The target is the HTH-type transcriptional regulator BetI from Gammaproteobacteria.

Target sequence: MIIEGNFDASQVNGPAMKTWLAFWATSMHHPSLHRLQRINDHRLYSNLCCQFRRVLPLDQARSAARGLAALIDGLWLRGALSGDAFDTEQAHQIAYEYMDFQLAKQVS

Starting nanobody, numbered sequentially along the chain: EVQLVESGGGLVQAGGSLRLFCAASGFPSSESSTAWLRQAPGKRREWVALIYRSGRIVYADSVKDRFTISRDNAKNTVSLQMNSLKPEDTAIYFCARIDGLGFLLWGQGTQVTVSS

Predicted starting complex, target first:
């Protein structure tokens, strides 16, 4: 599952989250790292869009995928900045409820 | 076999009430989100209400404070209590099961007609 894989325990521990945050900040200043960051962002978006496209028209699938990708990154960022233990269950609930709402809003 | 069946539709005068039912078979209703949608003649289908598997609820602005969605796990049903009905609520009402990205199941729909 794409959502669960983004919140795997090996990726949401405090040292790992601090490492990823440092990478994001550094990547903006180094062209090779910036390119890697863009490739990773595109891969997440493309995977999410492919899944939404199974049940949504293309324009709506793109919008839902961009929103979900941003939500996943935001949950990561807020967790990393807070210093608290990452609440994986809450992150899953937030992400799944976002997906279900996007699907419910689609009239076909 | 997995099915959703809507019932409870009918003709009612403006200001009246109806209760719609969505009976699930082949899966527990508590394991997925359930939405009510409606489609008026000549219009696109629109979302009305959603109950998440967690029990959290969201309504469309047009029906907020008039409609109430609820889930009865013992009867494996999701219902929609519709109060203060208006002629613009006239539509075929559908329930849909939503289970993440992988599954969207529809019922056949039930007609609600609100006379002025």
């Amino acid at each position: 599952m794409i959502i669960e894989g983004n919140f795997d325990a090996s990726q949401v521990n405090g040292p790992a989250m601090k490492t990823w945050l440092a990478f994001w900040a550094t990547s903006m200043h180094h062209p090779s790292l910036h390119r890697l960051q863009r490739i990773n962002d595109h891969r997440l978006y493309s995977n999410l869009c492919c899944q939404f496209r199974r049940v949504l028209p293309l324009d709506q699938a793109r919008s839902a995928a961009r929103g979900l990708a941003a939500l996943i990154d935001g949950l990561w960022l807020r967790g990393a900045l807070s210093g608290d233990a990452f609440d994986t269950e809450q992150a899953h609930q937030i992400a799944y409820e976002y997906m279900d709402f996007q699907l419910a809003k689609q009239v076909s | 076999e997995v099915q959703l069946v809507e019932s409870g539709g009918g003709l009612v005068q403006a200001g009246g009430s109806l209760r719609l039912f969505c009976a699930a078979s082949g899966f527990p209703s508590s394991e997925s989100s359930t939405a009510w949608l409606r489609q008026a003649p000549g219009k696109r289908r629109e979302w009305v209400a959603l109950i998440y598997r967690s029990g959290r609820i969201v309504y469309a602005d047009s029906v907020k404070d008039r409609f109430t969605i609820s889930r009865d796990n013992a009867k494996n049903t999701v219902s929609l209590q519709m109060n203060s009905l208006k002629p613009e609520d006239t539509a075929i009402y559908f329930c849909a099961r939503i289970d993440g990205l992988g599954f969207l199941l529809w019922g056949q729909g039930t007609q609600v007609t609100v006379s002025s």

All structures and binding changes described here are computational predictions, not measurements.

## Mutant 1: position 32

The predicted effect of p.Ser32Val on affinity is beneficial. Neither serine nor valine at this CDR1 position makes steady contact with the target. Elsewhere, binder Arg53 gains a salt bridge to target Asp100, and binder Leu101 gains contact with target Leu103. The benefit may therefore be indirect, perhaps through a change in how the loops sit. Val32 is carried forward.

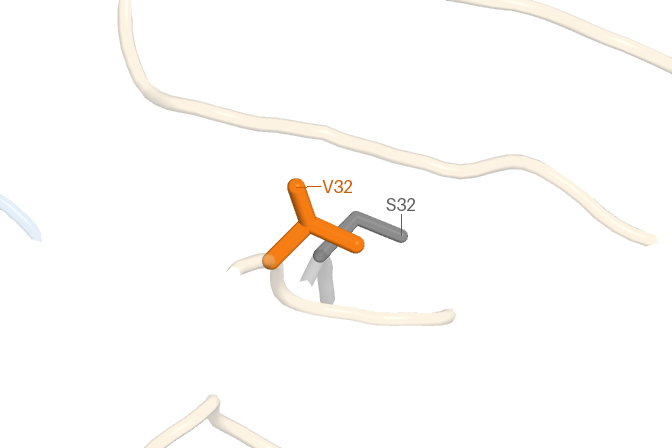
The p.Ser32Val site, with no target residue close enough to draw; close-ups show old side chains in gray, new ones in orange and target residues in blue. Dashes in these pictures mark polar contacts in a single prediction; the text goes by what most predictions agree on, which may be fewer bonds.

## Mutant 2: positions 100 and 104

Relative to the best design so far, p.Gly100Asp with p.Leu104Val makes the predicted interaction much weaker. No reliable binding pose emerges. Beforehand, the backbone of binder Gly100 hydrogen-bonds to target Asp100, and binder Leu104 rests against target Val55. The new aspartate could crowd that hydrogen bond and repel the target's carboxylate, while valine has less reach than leucine. The two effects cannot be separated.

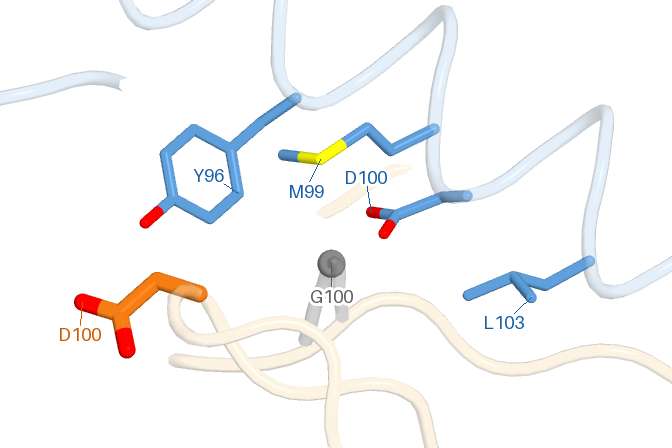
p.Gly100Asp overlaid on the earlier pose, with target Tyr96, Met99, Asp100 and Leu103.

## Mutant 3: positions 54, 98, 102 and 104

Predicted binding after p.Ser54Leu, p.Ile98Thr, p.Gly102Arg and p.Leu104Phe is much weaker. The complex cannot be modelled with confidence. Leucine lacks the hydroxyl with which binder Ser54 can hydrogen-bond to target Glu97, and threonine offers less nonpolar surface where binder Ile98 meets target Asp100, Leu103 and Ala104. The other edits add bulk where binder Gly102 grazes target Met1 and binder Leu104 touches target Val55. Any of these could contribute.

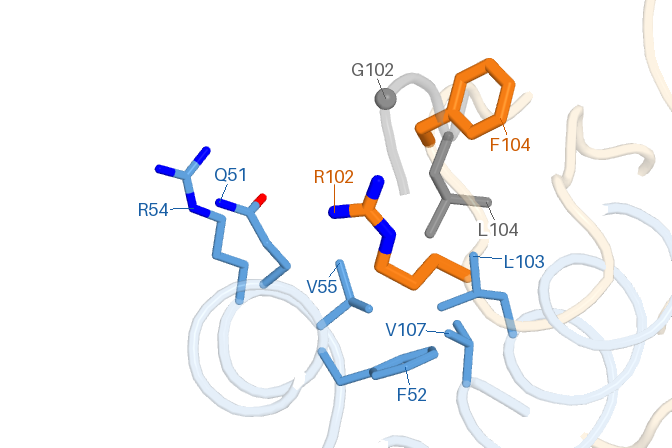
p.Gly102Arg and p.Leu104Phe overlaid on the earlier pose, with target Gln51, Phe52, Arg54, Val55, Leu103 and Val107.

## Mutant 4: positions 98 and 99

For the mutant carrying p.Ile98Gly and p.Asp99Glu, predicted affinity declines sharply. Its placement on the target is uncertain. Glycine removes the side chain that lies against target Asp100, Leu103 and Ala104, and may loosen CDR3. Glutamate lengthens an acidic residue that only brushes target Tyr96 and Asp100. Lost packing seems the likelier cause, but neither edit is tested alone.

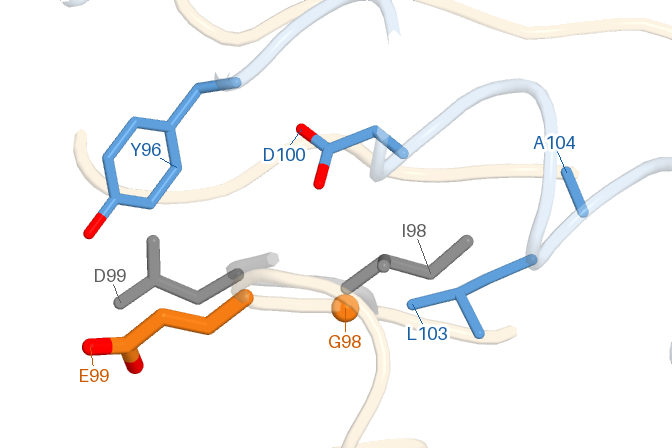
p.Asp99Glu and p.Ile98Gly overlaid on the earlier pose, with target Tyr96, Asp100, Leu103 and Ala104.

## Mutant 5: positions 50, 52, 53 and 104

The combined effect of p.Leu50Ser, p.Tyr52Phe, p.Arg53Phe and p.Leu104Tyr on predicted affinity is strongly detrimental. No dependable pose is found. In CDR2, the edits shrink the residue touching target Phe101, remove a hydroxyl from the ring beside target Glu97, and take away the charge that pairs with target Asp100. Tyr104 also brings a large ring to the binder's contact with target Val55. No single edit can be blamed.

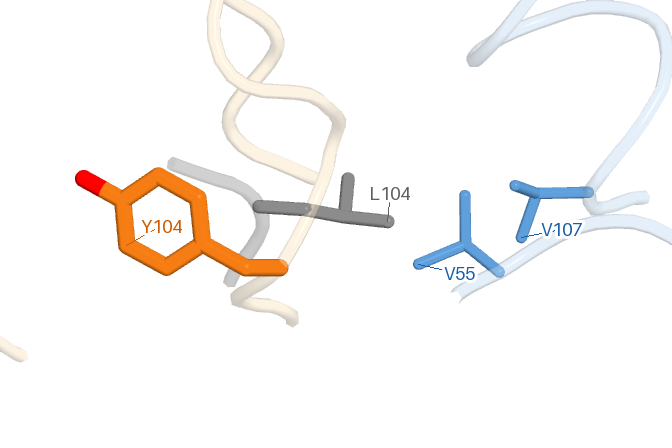
p.Leu104Tyr overlaid on the earlier pose, with target Val55 and Val107.

## Mutant 6: positions 52 and 56

Compared with the best design so far, p.Tyr52Val with p.Arg56Asn greatly weakens the predicted interaction. The mutant has no well-defined binding mode. Both original residues engage target Glu97, Tyr52 by packing and Arg56 by a salt bridge. A short valine and a neutral asparagine would plausibly withdraw surface and charge complementarity from the same spot.

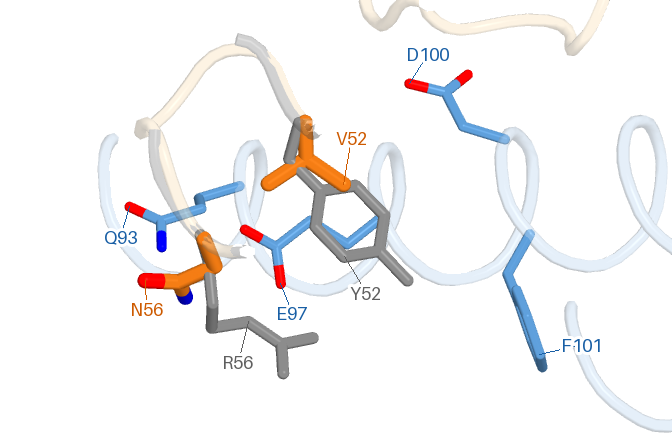
p.Tyr52Val and p.Arg56Asn overlaid on the earlier pose, with target Gln93, Glu97, Asp100 and Phe101.

## Mutant 7: position 52

Binding after p.Tyr52Lys is predicted to be much weaker. This edit alone leaves the model without a trustworthy pose. Lysine might seem a natural partner for target Glu97, but its flexible chain cannot reproduce the flat face that tyrosine lays against that residue. Shape appears to matter more here than an opposite charge.

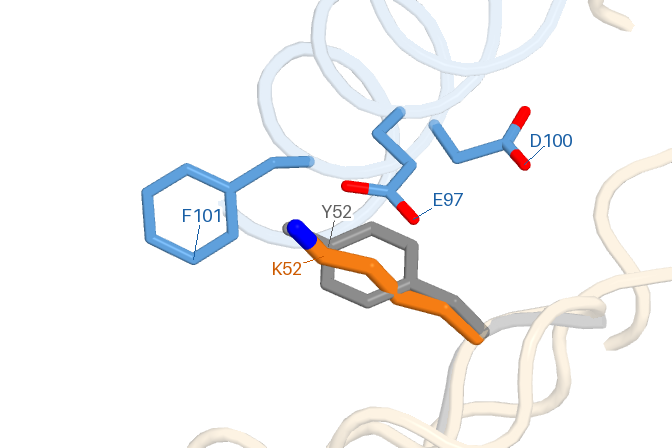
p.Tyr52Lys overlaid on the earlier pose, with target Glu97, Asp100 and Phe101.

## Mutant 8: position 99

For the p.Asp99His mutant, predicted affinity holds roughly steady. Where aspartate only skims target Tyr96 and Asp100, histidine settles against Tyr96. Binder Tyr52 also gains contact with target Phe101, but binder Arg53 loses its salt bridge to target Asp100. These changes may offset one another, and the best design so far keeps Asp99.

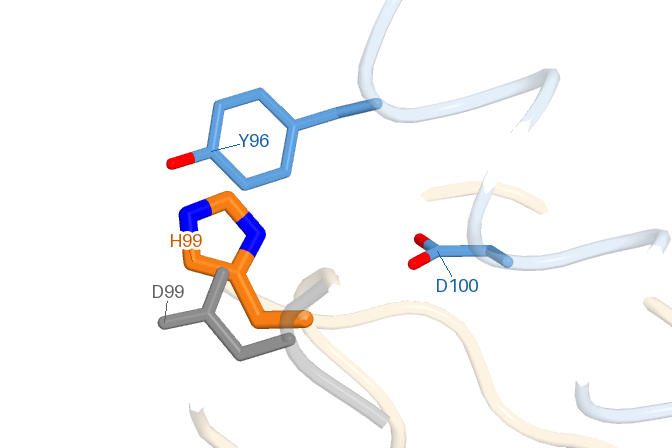
p.Asp99His with target Tyr96 and Asp100.

## Mutant 9: positions 99, 101, 103 and 104

The predicted effect of p.Asp99His, p.Leu101Phe, p.Phe103Pro and p.Leu104Ile together is beneficial. Binder Leu101 contacts target Gln51, Phe52, Met99 and Leu103. Phenylalanine gives up Leu103 but extends to Ile2 and Leu48, suggesting that it better fills this largely hydrophobic pocket. On the binder, His99 again meets target Tyr96, Ile104 preserves the contact with target Val55, and position 103 makes no lasting contact before or after.

Binder Leu50 also gains target Ala104, while the Arg53 salt bridge disappears. This mutant alone cannot apportion the credit, and all four edits are carried forward.

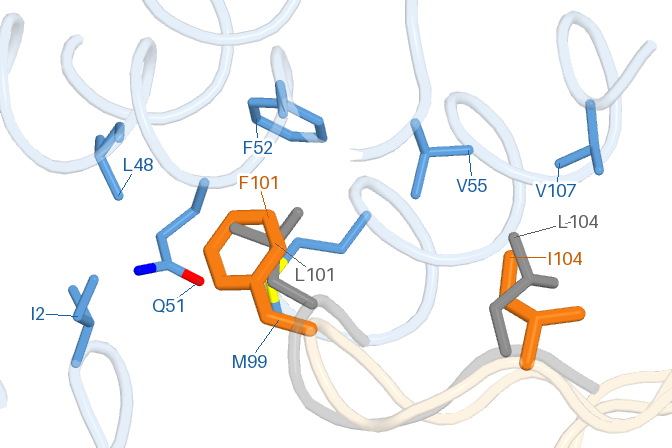
p.Leu101Phe and p.Leu104Ile with target Ile2, Leu48, Gln51, Phe52, Val55, Met99 and Val107.

## Mutant 10: positions 33 and 58

Relative to the best design so far, p.Ser33Tyr with p.Val58Gly makes the modelled interaction much weaker. No convincing complex forms. Binder Ser33 sits against target Asp100 and hydrogen-bonds to it, a geometry that the much longer tyrosine is unlikely to preserve. Glycine removes the side chain with which binder Val58 touches target Phe101. Crowding, lost packing or both could be responsible.

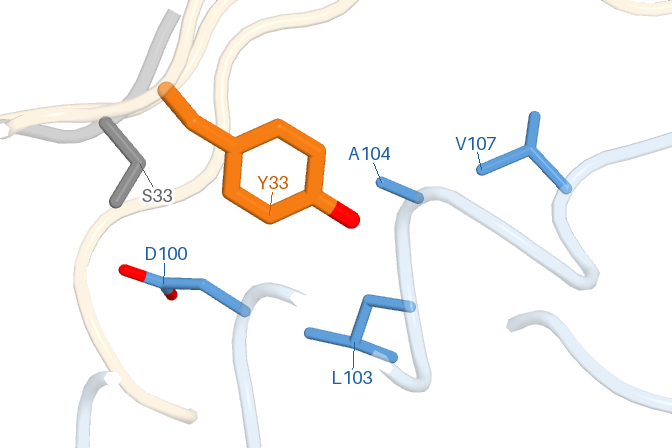
p.Ser33Tyr with target Asp100, Leu103, Ala104 and Val107.

## Mutant 11: position 101

Predicted binding after p.Phe101Ile is much weaker. Isoleucine still touches target Gln51, Phe52 and Met99 but falls short of Ile2 and Leu48. Binder His99 also loses target Tyr96, and binder Ile104 loses target Val55. Hydrophobicity alone is apparently insufficient: the shorter, β-branched side chain may underfill the pocket and unsettle the surrounding loop.

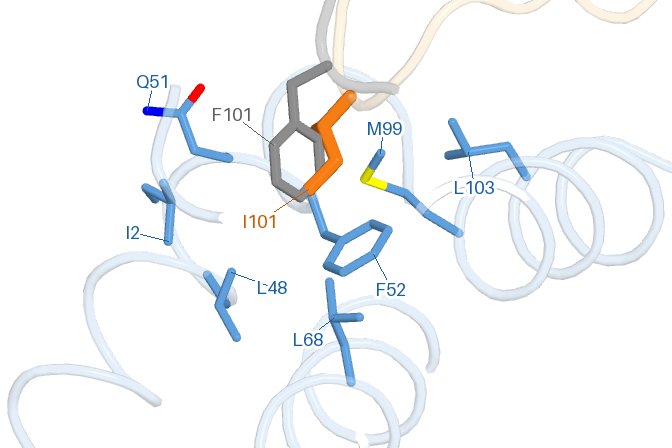
p.Phe101Ile with target Ile2, Leu48, Gln51, Phe52, Leu68, Met99 and Leu103.

## Mutant 12: positions 52 and 101

For the mutant combining p.Tyr52Phe and p.Phe101Leu, predicted affinity declines. Binder Phe52 keeps the contact with target Glu97 and adds target Asp100 and Phe101, so a ring without the hydroxyl can still occupy this site. Binder Leu101 retains target Gln51, Phe52 and Met99 but trades Ile2 and Leu48 for Leu103, and binder Ile104 loses target Val55. The contacts point toward poorer CDR3 packing, although this pair does not isolate it.

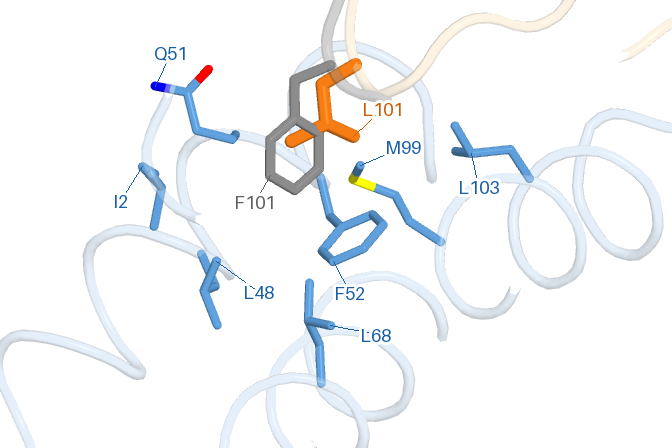
p.Phe101Leu with target Ile2, Leu48, Gln51, Phe52, Leu68, Met99 and Leu103.

## Mutant 13: position 52

The expected effect of p.Tyr52Asp on affinity is strongly detrimental. The binder can no longer be placed reliably. Aspartate removes the ring that lies against target Glu97 and puts a negative charge near an acidic surface. Repulsion may contribute, but because lysine also fares badly, loss of the ring is the simpler shared explanation.

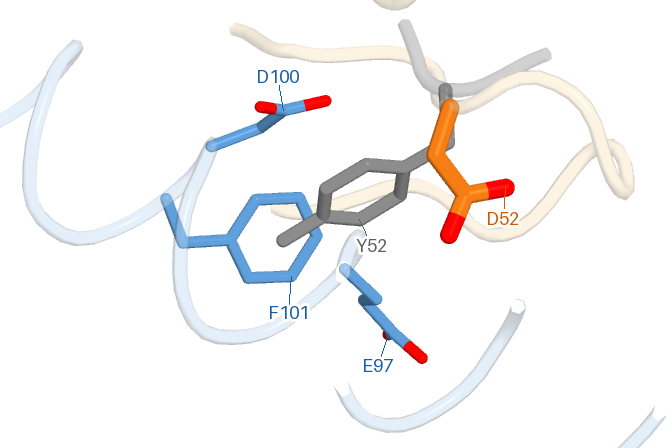
p.Tyr52Asp with target Glu97, Asp100 and Phe101.

## Mutant 14: position 101

Against the best design so far, p.Phe101Leu makes the predicted interaction weaker. As in mutant 12, leucine exchanges target Ile2 and Leu48 for Leu103, and binder Ile104 parts from target Val55. This edit is thus enough to produce a decline like that mutant's, suggesting that p.Tyr52Phe costs little. It also supports a role for binder Phe101 in the gain of mutant 9. Leucine fares better than isoleucine, perhaps because its branch lies farther from the backbone.

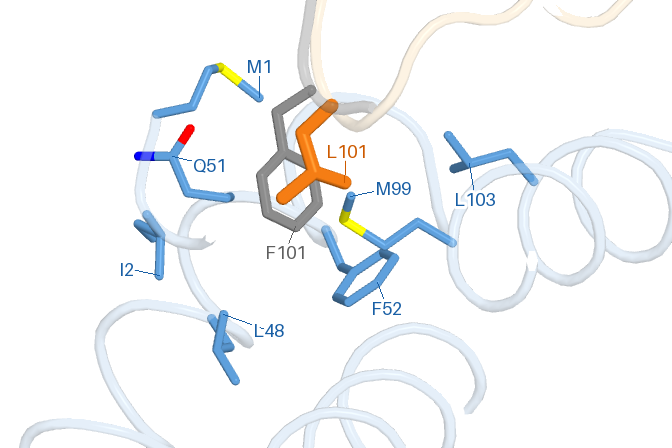
p.Phe101Leu with target Met1, Ile2, Leu48, Gln51, Phe52, Met99 and Leu103.

## Mutant 15: positions 52, 98, 99 and 101

Binding after p.Tyr52Lys, p.Ile98Asn, p.His99Met and p.Phe101Tyr is computed to be much weaker. No credible pose remains. Binder Lys52, already damaging alone in an earlier background, may be explanation enough. In addition, Asn98 brings a polar amide toward target Leu103 and Ala104, Met99 replaces the ring touching target Tyr96, and Tyr101 adds a hydroxyl to the side chain filling the hydrophobic pocket. Their separate effects are unknown.

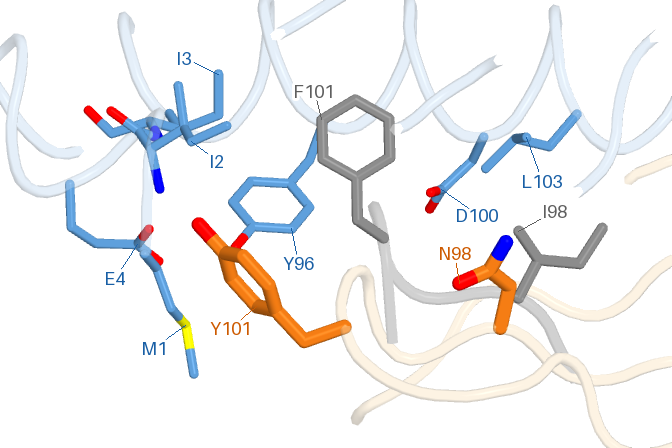
p.Phe101Tyr and p.Ile98Asn overlaid on the earlier pose, with target Met1, Ile2, Ile3, Glu4, Tyr96, Asp100 and Leu103.

## Mutant 16: positions 29 and 98

For the mutant carrying p.Ser29Val and p.Ile98Phe, predicted affinity improves. Binder Phe98 keeps isoleucine's contacts with target Asp100, Leu103 and Ala104 and reaches farther along the surface to Val107. Binder Phe101 gains target Leu68, while binder Leu50 loses target Ala104. Broader hydrophobic coverage is a plausible cause. Position 29 in CDR1 has no steady target contact with either residue, but an indirect contribution cannot be excluded. Both edits are carried forward.

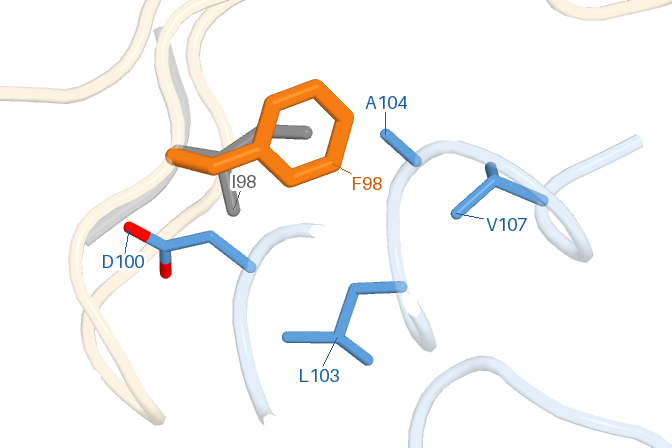
p.Ile98Phe with target Asp100, Leu103, Ala104 and Val107.

## Mutant 17: positions 57, 98, 99 and 104

The joint effect of p.Ile57Thr, p.Phe98Ile, p.His99Arg and p.Ile104Pro on predicted affinity is strongly detrimental. In the binder, Ile98 no longer reaches target Val107, Arg99 leaves target Tyr96 and only grazes Asp100, and Pro104 touches target Val107 instead of Val55. Position 57 stays without stable contacts. Binder Phe101 also loses target Leu48 and Leu68, suggesting that CDR3 sits less deeply. New contacts from binder Leu37 to target Ser108 and from binder Leu50 to target Ala104 do not appear to compensate.

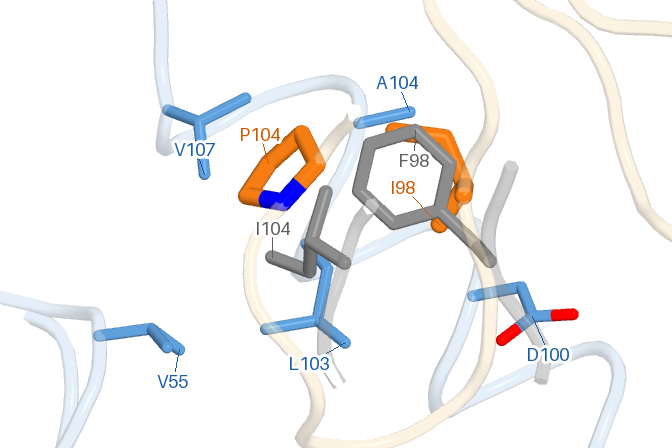
p.Phe98Ile and p.Ile104Pro with target Val55, Asp100, Leu103, Ala104 and Val107.

## Mutant 18: position 100

Relative to the best design so far, p.Gly100Leu makes the predicted interaction much weaker. Leucine touches target Tyr96, but the backbone hydrogen bond to target Asp100 is lost. Binder His99, Phe101 and Trp47 lose target Tyr96, Leu68 and Ala104, respectively, although binder Arg45 gains a hydrogen bond to the backbone of target Val107. Together with mutant 2, this suggests that glycine allows a close approach that a side chain obstructs.

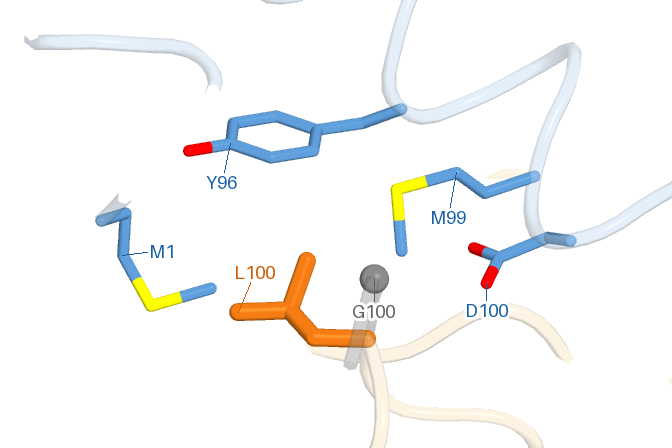
p.Gly100Leu with target Met1, Tyr96, Met99 and Asp100.

## Final design and interface preferences

The best design overall is mutant 16, which carries p.Ser29Val, p.Ser32Val, p.Ile98Phe, p.Asp99His, p.Leu101Phe, p.Phe103Pro and p.Leu104Ile. It is predicted to bind far better than the starting nanobody, with moderate confidence in the modelled interface.

Final sequence: EVQLVESGGGLVQAGGSLRLFCAASGFPVSEVSTAWLRQAPGKRREWVALIYRSGRIVYADSVKDRFTISRDNAKNTVSLQMNSLKPEDTAIYFCARFHGFGPILWGQGTQVTVSS

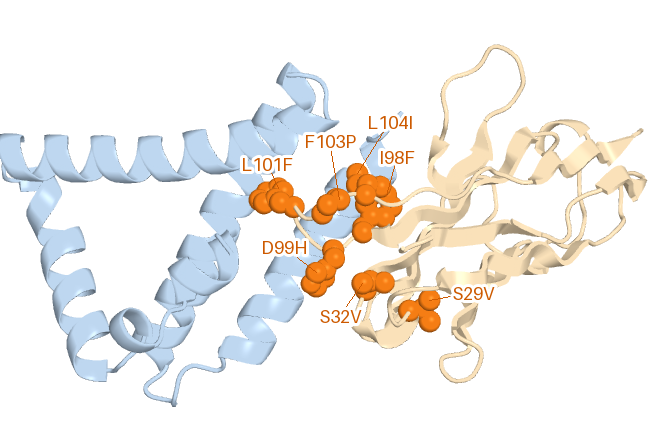
The final complex, with the target in pale blue, the binder in pale orange and side chains that differ from the start as orange spheres.

The predictions favor aromatic packing from CDR3. Binder position 101 prefers phenylalanine to leucine or isoleucine in the pocket formed by target Leu48, Gln51, Phe52, Leu68 and Met99. Position 98 appears to suit a large hydrophobic residue spanning target Leu103, Ala104 and Val107. Between them, Gly100 keeps a backbone hydrogen bond to target Asp100. Binder His99 on target Tyr96 is neutral alone, and both leucine and isoleucine at binder position 104 can reach target Val55.

Around the target's acidic pair, the favored designs keep binder Ser33 hydrogen-bonded to Asp100, binder Ser54 and Arg56 engaging Glu97, and an aromatic ring at binder position 52. Binder Trp47, Leu50 and Val58 cover target Phe101, while framework Arg45 and Trp106 meet target Ser108 and Val107. Apart from position 52, these roles rest on modelled contacts and combined edits only.

The predictions disfavor a charged residue in place of the ring at binder position 52, an added side chain at 100 and a smaller aliphatic one at 101. Less directly, they argue against small or polar residues at 98 and against stripping the polar partners from target Glu97 and Asp100.